A binder for this site had to cover a patch of nonpolar side chains, carried mostly on β-strands, while accommodating the acidic residues around it. Burying the former is generally favorable, but burying a carboxylate without a partner is costly. The target was a glycoside hydrolase family 43 C-terminal domain-containing protein from Brumimicrobium, possibly a single domain of it, and the binder was a 117-residue nanobody.

Target sequence: MKNNIKLLFSVLSLVFIFTACNKYEEGPKFSLLTKKARVSGTWKLEKTIDADGTVEYHNDTERMTIEKDGTVKLTEDGFSINGRWEFISDKEAISFIISVFGESVVENFTILRLKNKELWLKDSDGTQSHFAAV

Starting nanobody: QVQLVESGGGLVQPGGSLRLSCAASRSLDEPKAAGWYRQAPGKERESVASHRSGGIIRYADSVKGRFTISRDNAKNTVYLQMNSLKPEDTAVYYCTTLGKDFALLSWGQGTQVTVSS

Modelled complex:
Amino acid sequence: MKNNIKLLFSVLSLVFIFTACNKYEEGPKFSLLTKKARVSGTWKLEKTIDADGTVEYHNDTERMTIEKDGTVKLTEDGFSINGRWEFISDKEAISFIISVFGESVVENFTILRLKNKELWLKDSDGTQSHFAAV
Amino acid sequence: QVQLVESGGGLVQPGGSLRLSCAASRSLDEPKAAGWYRQAPGKERESVASHRSGGIIRYADSVKGRFTISRDNAKNTVYLQMNSLKPEDTAVYYCTTLGKDFALLSWGQGTQVTVSS
């Protein structure tokens, strides 16, 4: 009886732990899923701001699709270029590795803003790119 | 947004030559990559020739020794010199650039190259 009750509680604890992890998977990993989940999605460029403050507005069909599995796709009028992405610098920056012309092109950006509808990136020259969720 | 305009395509006999031009609407100060794709009927687009920052040039194996990519930065123009053309070079040729912020992925409308007797 005691051993059976102990085993039952142990099994229930394991079941609750596994059930809680599965059910609350987003909860315990909320901060990580939140940032990865926020950056994941389809983005359009709305404007750039050069280091001298010059603003250029964009109204085109270019799309950047970031996936949670670490893939990224750049699309323009049915043409797509694929790549990978990862957070760097303790998740304060993002690295893109784009495959173009059979070669890899790497570009790193500081993340200035990451919200549900806004992604602002700054390159090493100080140019900001402001994306909106599509 | 940079606009790219390709020109110089046409109909040519096997063994002939064409020079493709890709004019950019504004200066591309140090794009990550610029070059040429082509798409033949019923085939996927394929890389032909590229010019990267740092002066690195690459060719597809099928065009090495026959095609030459070059750039005139003063004219914001990328060229593809195509010599010893073959029927399998028949395709629409697209100029493509990738800018620093990836929001400058650009290509033109394409120019038809037809190599036929």
């Amino acid at each position: 009886m005691k051993n059976n009750i102990k085993l039952l509680f142990s099994v229930l604890s394991l079941v609750f732990i596994f059930t809680a992890c599965n059910k609350y998977e987003e909860g315990p990993k909320f901060s990580l899923l939140t940032k990865k989940a926020r950056v994941s999605g389809t983005w359009k460029l709305e404007k750039t701001i050069d280091a001298d403050g010059t603003v250029e507005y964009h109204n085109d069909t270019e799309r950047m699709t970031i996936e949670k599995d670490g893939t990224v796709k750049l699309t323009e009028d049915g043409f797509s270029i694929n790549g990978r992405w990862e957070f760097i610098s303790d998740k304060e920056a993002i690295s893109f590795i784009i495959s173009v012309f059979g070669e890899s092109v790497v570009e790193n950006f500081t993340i200035l803003r990451l919200k549900n509808k806004e992604l602002w990136l700054k390159d090493s020259d100080g140019t900001q790119s402001h994306f909106a969720a599509v | 947004q940079v606009q790219l305009v390709e020109s110089g395509g046409g109909l040519v006999q096997p063994g002939g030559s064409l020079r493709l031009s890709c004019a950019a609407s504004r200066s591309l100060d140090e794009p990550k990559a610029a070059g040429w794709y082509r798409q033949a009927p019923g085939k996927e687009r394929e890389s032909v020739a590229s010019h990267r920052s740092g002066g690195i040039i690459r060719y597809a194996d099928s065009v090495k020794g026959r095609f030459t990519i070059s750039r005139d930065n003063a004219k914001n123009t990328v060229y593809l010199q195509m010599n010893s053309l073959k029927p399998e070079d028949t395709a629409v040729y697209y100029c493509t650039t990738l800018g620093k912020d990836f929001a400058l992925l650009s290509w033109g409308q394409g120019t038809q190259v037809t190599v036929s007797s």

All structures and binding outcomes here were computed, and none was confirmed by experiment. Residues are numbered sequentially along each chain, without an antibody numbering scheme. Each variant was made from, and compared with, the best design so far, called the template.

The predicted affinity of the P31R variant came out behind that of the template. Binder Pro31, in CDR1, had no stable contact with the target, and the variant could not be placed reliably, so contacts did not explain the loss. Proline restricts the backbone and may have helped to shape the loop.

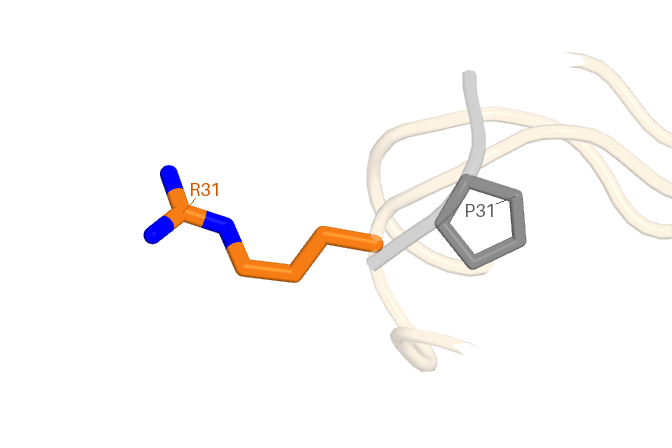
P31R is overlaid on the earlier design's pose, with the old side chain gray and the new one orange; target residues, blue in other close-ups, are too distant to appear. Only one of the repeated predictions is pictured each time, with dashes for its possible hydrogen bonds; the discussion ignores those that don't recur across predictions.

For K32G+S50I+L105T, the predicted outcome was a large loss of affinity. In the template, CDR1 Lys32 formed a salt bridge with target Glu107, CDR2 Ser50 lay against target Phe101, and CDR3 Leu105 met target Leu74 and Ile81. No dependable pose emerged for the variant. The lost charge, the extra bulk at position 50 and the more polar residue at 105 could each have contributed.

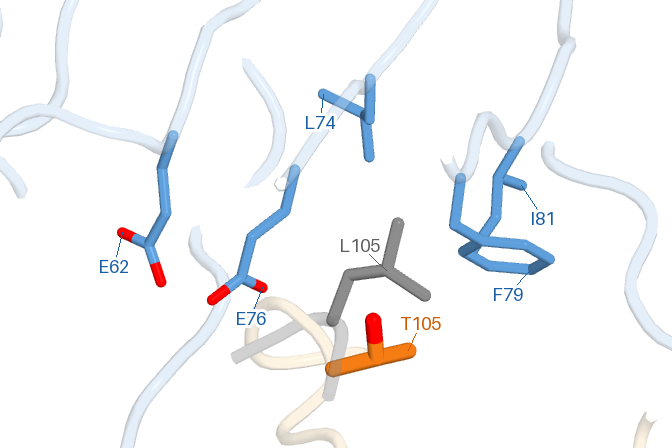
L105T is shown with target Glu62, Leu74, Glu76, Phe79 and Ile81.

Following K100R+L104K, both in CDR3, the nanobody was predicted to bind more weakly. Binder Lys100 had paired with target Asp125, while binder Leu104 only grazed target Glu62. A lysine near a glutamate might seem attractive, but the variant had no reliable pose to support a new salt bridge.

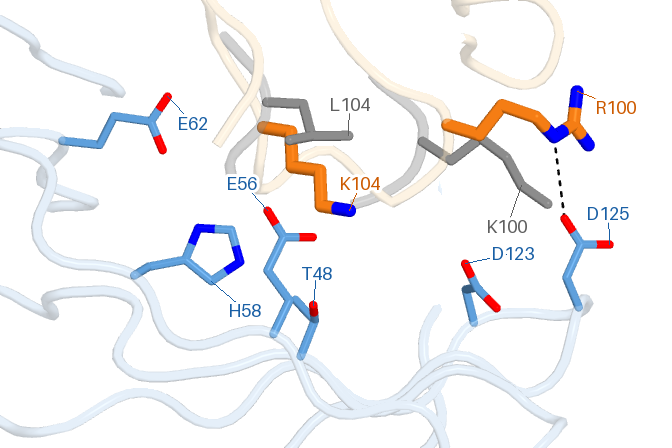
K100R+L104K is shown with target residues including Glu56, Glu62, Asp123 and Asp125.

With P31R+K100R+L104K, predicted binding went down. This variant combined the CDR1 proline replacement with the same CDR3 pair, and its placement was again uncertain. Extra positive charge was apparently not sufficient to improve recognition of this acidic surface.

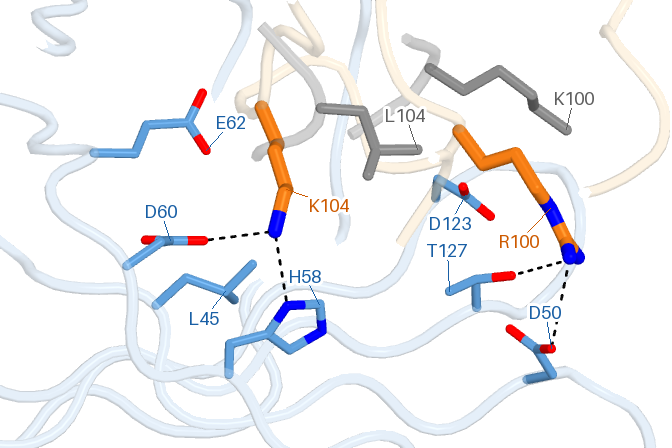
The K100R and L104K mutations are shown with target residues including Asp60, Glu62 and Asp123.

Predicted affinity following K100R alone was maintained, and the template was kept. Binder Arg100 formed the salt bridge to target Asp125 as lysine had, so either cation appeared to serve. By inference, L104K was the likelier liability in the earlier pair.

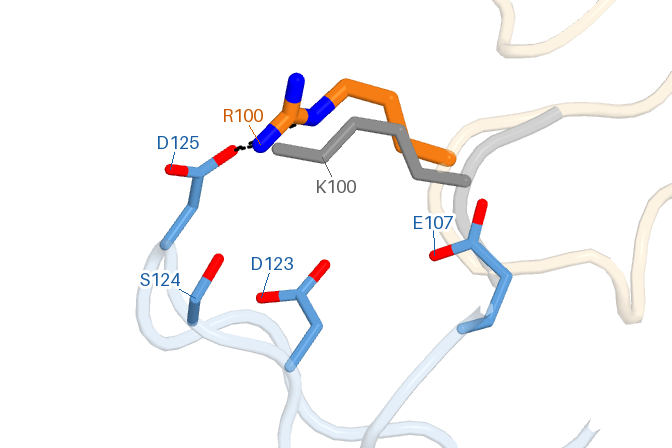
K100R is shown with target Glu107, Asp123, Ser124 and Asp125.

The L104K+L105I variant fell behind the template in predicted affinity. Binder Leu105 had combined its nonpolar contacts with a backbone hydrogen bond to target Glu62, whereas the variant's contacts could not be assigned with confidence. Every variant containing L104K had now fared worse, although the branching of Ile105 could also have mattered here.

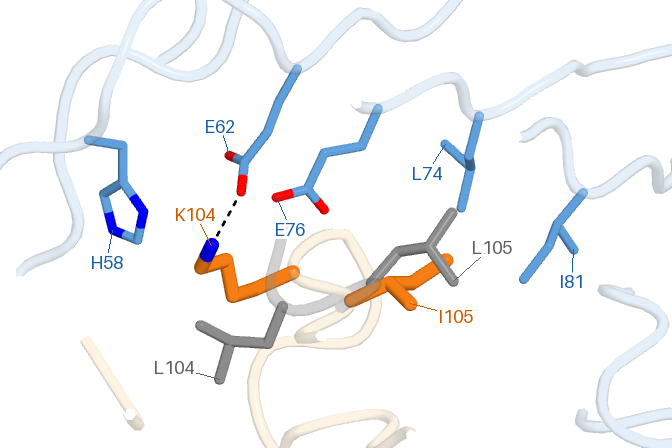
L104K+L105I is shown with target His58, Glu62, Leu74, Glu76 and Ile81.

For P31R+R58N+D101S, the prediction was a loss of affinity. In the template, CDR2 Arg58 rested against target Glu103, and CDR3 Asp101 hydrogen-bonded to target Ser129. The variant lacked a trustworthy pose, as had the others carrying P31R.

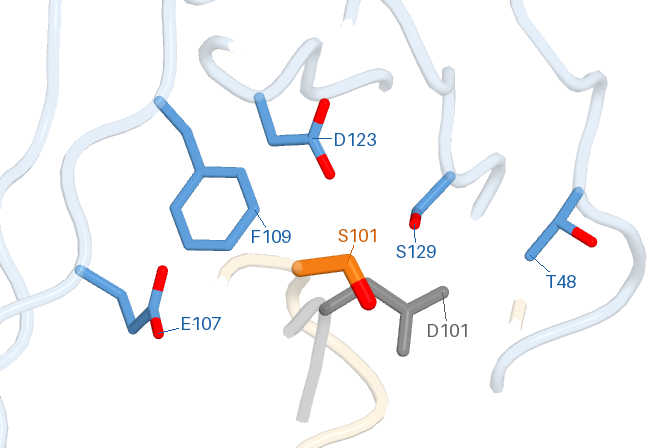
D101S is shown with target Thr48, Glu107, Phe109, Asp123 and Ser129.

Following R58N+D101S, the nanobody was predicted to bind more strongly, and this variant became the template. Binder Asn58 stayed against target Glu103 and added a hydrogen bond to it. Binder Ser101 gave up the aspartate's hydrogen bond and only brushed target Thr127 and Ser129. The new bond or the removal of a carboxylate near an acidic surface may have helped, but the mutations were not tested separately. The comparison did identify P31R as the liability in the preceding variant.

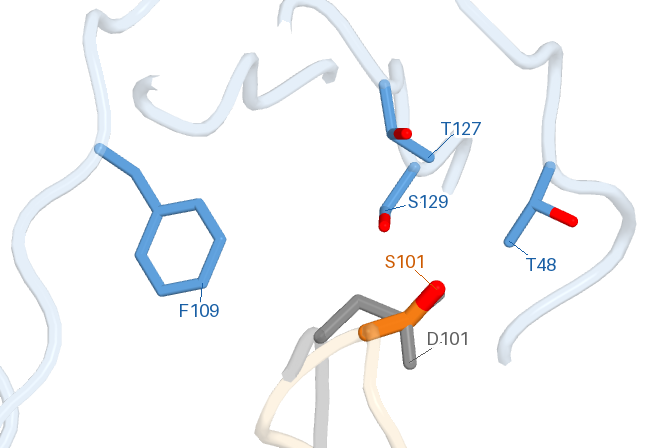
D101S is shown with target Thr48, Phe109, Thr127 and Ser129.

With G35V+T96S, computed binding went down. Framework Thr96 had packed against target Phe79 and Phe101, whereas serine kept only a marginal contact with Phe79. In CDR1, Val35 exchanged glycine's glancing contact with target Phe101 for one with Val100. Binder Ala33 and Tyr37 also lost their hold on target Phe101, although binder Asn58 gained contact with it. The pair seemed to disturb the seating of this aromatic loop residue.

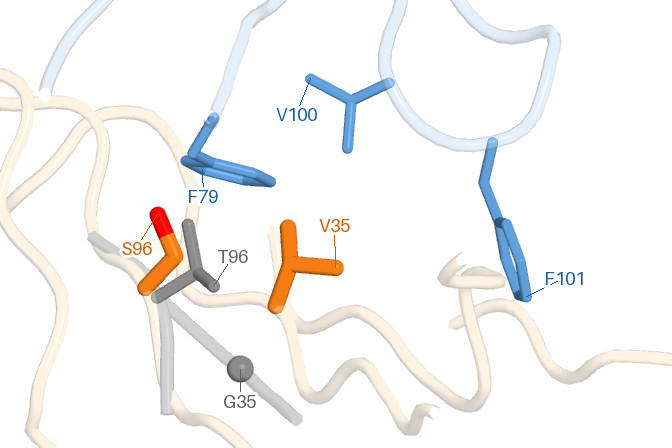
G35V+T96S is shown with target Phe79, Val100 and Phe101.

Predicted affinity following A33I+F102I+A103L increased greatly, and all three mutations were carried forward. In CDR1, Ile33 extended alanine's contact with target Phe101 to Val100 and Val105. In CDR3, Phe102 had touched target Met64, Phe96, Glu107 and Phe109; its replacement lay against target Phe96, Ile98 and the strand from Val105 to Glu107, with a backbone hydrogen bond to Glu107. Binder Leu103 reached target Met64, Leu74, Phe96, Phe109 and Phe131, where alanine had met only Phe131. Leucine thus took over surface vacated by phenylalanine, suggesting that the mutations worked together to cover the nonpolar patch more fully.

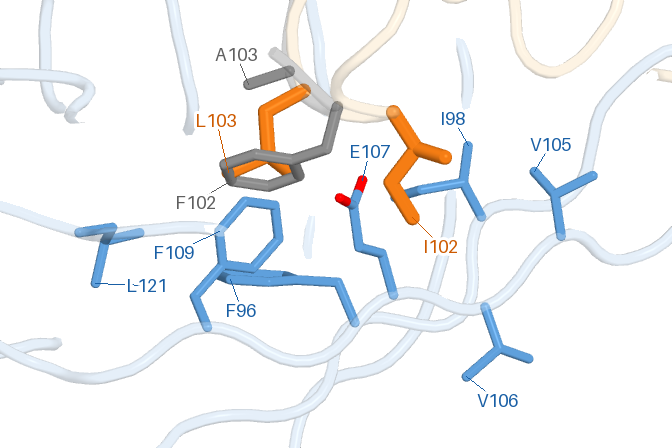
F102I and A103L are shown with target residues including Phe96, Ile98, Val105, Glu107 and Phe109.

The predicted affinity of G35R+I102K+L103V came out far behind that of the new template, and no reliable pose was found. Binder Lys102 put a charge at a position that had faced target Phe96 and Ile98, while binder Val103 shortened its well-packed neighbor. Arginine in place of binder Gly35 may also have crowded target Phe101.

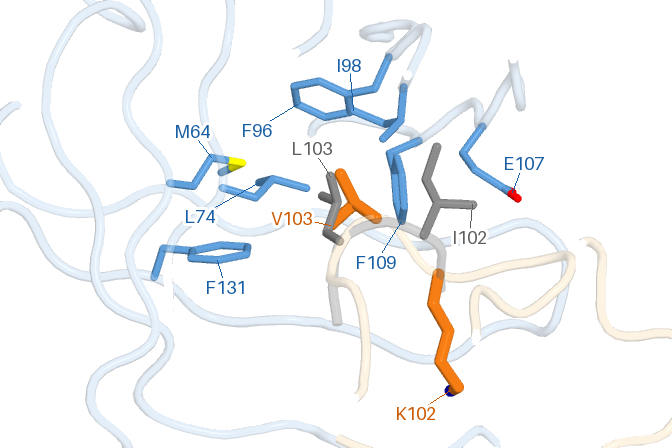
I102K and L103V are shown with target residues including Met64, Phe96, Ile98, Phe109 and Phe131.

For G35F+R52S+I102N, the predicted outcome was a large loss of affinity. CDR2 Arg52 had formed a salt bridge with target Glu103 and a hydrogen bond to the backbone of target Ser104. The variant, which could not be positioned confidently, lacked that charge. Like the previous one, it also had bulk at binder position 35 and a polar group at 102, so the cause remained unresolved.

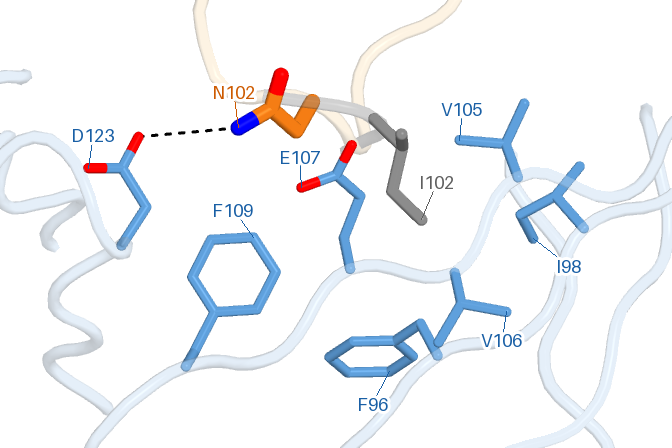
I102N is shown with target residues including Phe96, Ile98, Val105, Val106 and Glu107.

Following K100R+L105I, the nanobody was expected to bind more weakly. Binder Arg100 retained the salt bridge to target Asp125 but not lysine's packing against it. Binder Ile105 kept target Leu74 and Ile81 while losing leucine's contacts with Thr75, Glu76 and Phe79, and framework Trp107 lost its hydrogen bond to the target Glu76 backbone. Because K100R had been neutral on an earlier template, isoleucine's branching near the backbone was the more probable cause.

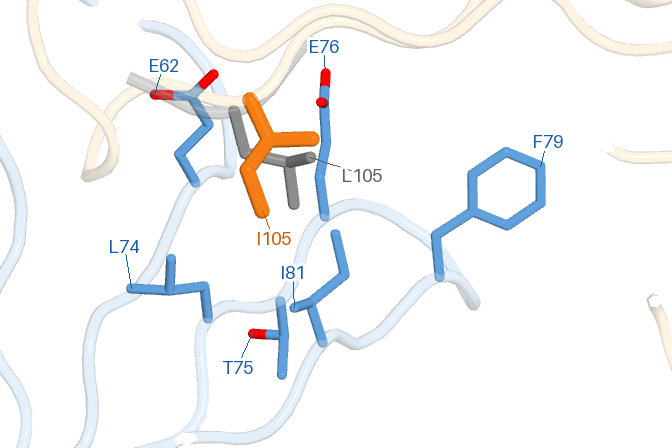
L105I is shown with target Glu62, Leu74, Thr75, Glu76, Phe79 and Ile81.

With S101M, modelled binding went down sharply. In this template binder Ser101 sat against target Phe109, whereas methionine met target Thr127 instead. Binder Leu98 shifted from target Ile81 and Val100 to Val105, and binder Thr96 lost target Phe79. The longer side chain may have displaced CDR3, at a cost that new contacts elsewhere did not repay.

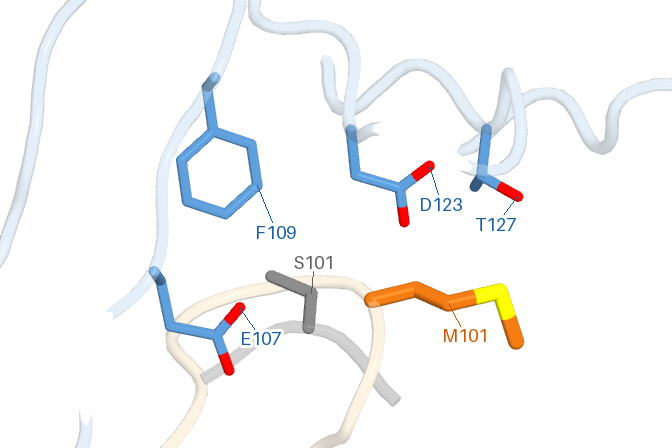
S101M is shown with target Glu107, Phe109, Asp123 and Thr127.

Predicted affinity following L98F decreased greatly. CDR3 Leu98 had fitted against target Ile81, Ile98 and Val100, and phenylalanine no longer reached Ile98. Packing was also lost between binder Tyr37 and target Val100, and between binder Ile102 and target Val106. A flat, rigid ring apparently fitted this space poorly despite being nonpolar.

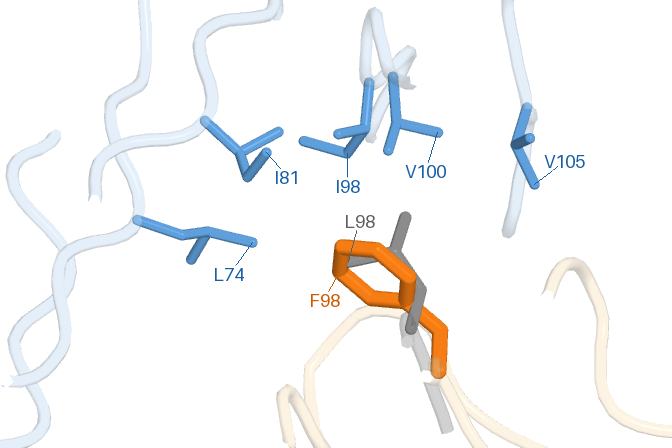
L98F is shown with target Leu74, Ile81, Ile98, Val100 and Val105.

The K32Y+R52N+L105F variant came out far behind the template in predicted affinity. Binder Tyr32 traded the salt bridge with target Glu107 for contact with Val105. Binder Asn52 offered only a hydrogen bond to target Glu103, in place of arginine's salt bridge and backbone interaction. Binder Phe105 kept most of leucine's contacts but lost target Phe79. Loss of the charge pairs was a plausible explanation, though no mutation was isolated.

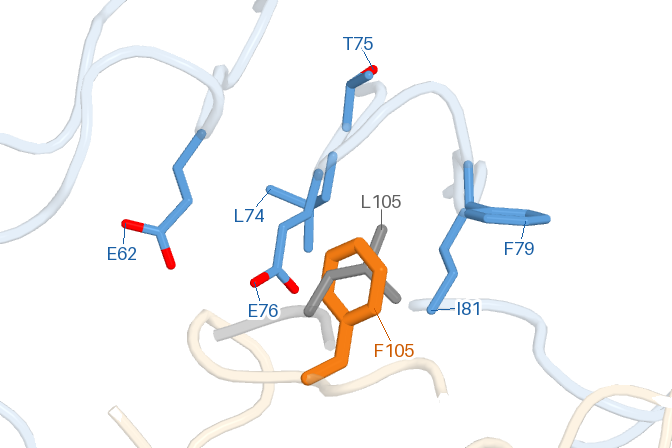
L105F is shown with target Glu62, Leu74, Thr75, Glu76, Phe79 and Ile81.

For S50T, the prediction was a large loss of affinity. Binder Thr50 preserved serine's contact with target Phe101 and its hydrogen bond to target Glu103. However, framework Tyr37 and Arg45 lost their hydrogen bonds to the target backbone at Phe101 and Ser80, respectively. The added methyl group may have been enough to shift the target against the framework.

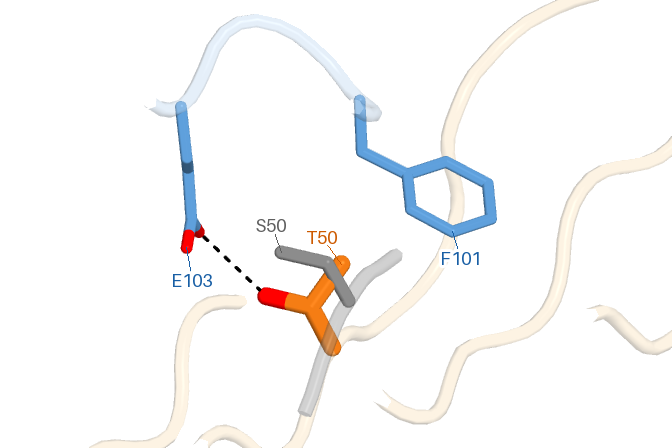
S50T is shown with target Phe101 and Glu103.

Following G54E, the nanobody was predicted to bind more strongly, and the mutation was kept. Neither glycine nor glutamate at this CDR2 position made a persistent target contact, and binder Gln1 lost a backbone hydrogen bond to target Glu56. The contacts therefore did not explain the gain.

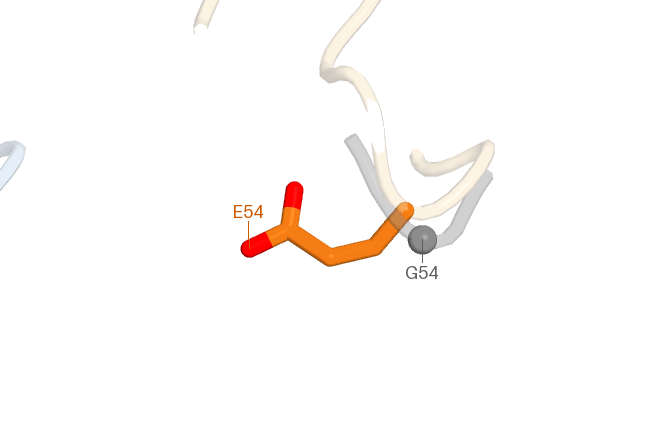
G54E is shown with no target residue near enough to be drawn.

The best design overall carried A33I+G54E+R58N+D101S+F102I+A103L. Its interface was modelled with confidence, and its predicted binding was far better than that of the starting nanobody.

Final sequence: QVQLVESGGGLVQPGGSLRLSCAASRSLDEPKIAGWYRQAPGKERESVASHRSEGIINYADSVKGRFTISRDNAKNTVYLQMNSLKPEDTAVYYCTTLGKSILLLSWGQGTQVTVSS

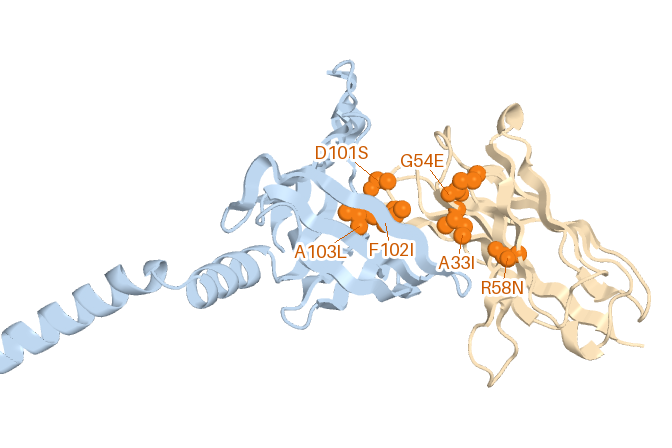
The whole final complex is shown with the target pale blue, the binder pale orange and the side chains that differ from the start as orange spheres.

Taken together, the predictions favored aliphatic CDR3 side chains of closely matched shape over the target's nonpolar strands. Binder Ile102 and Leu103 covered the region around target Phe96, while binder Leu98 and Leu105 covered that around target Ile81. Target Phe101 formed another anchor, surrounded by binder Ile33, Tyr37, Ser47, Ser50 and Thr96. The acidic residues were met by polar partners: binder Arg26 with target Glu56, binder Lys32 with target Glu107, binder Arg52 and Asn58 with target Glu103, and a cation at binder position 100 with target Asp125. Binder Glu54 was also favored, for no evident structural reason.

The predictions disfavored enlarging binder Ser50 to threonine, Ser101 to methionine or Leu98 to phenylalanine, and replacing Pro31 with arginine. With less certainty, because the mutations came in groups, they also argued against larger residues at binder position 35, polar ones at 102, lysine at 104, substitutes for Leu105, and removal of the charges at 32 and 52.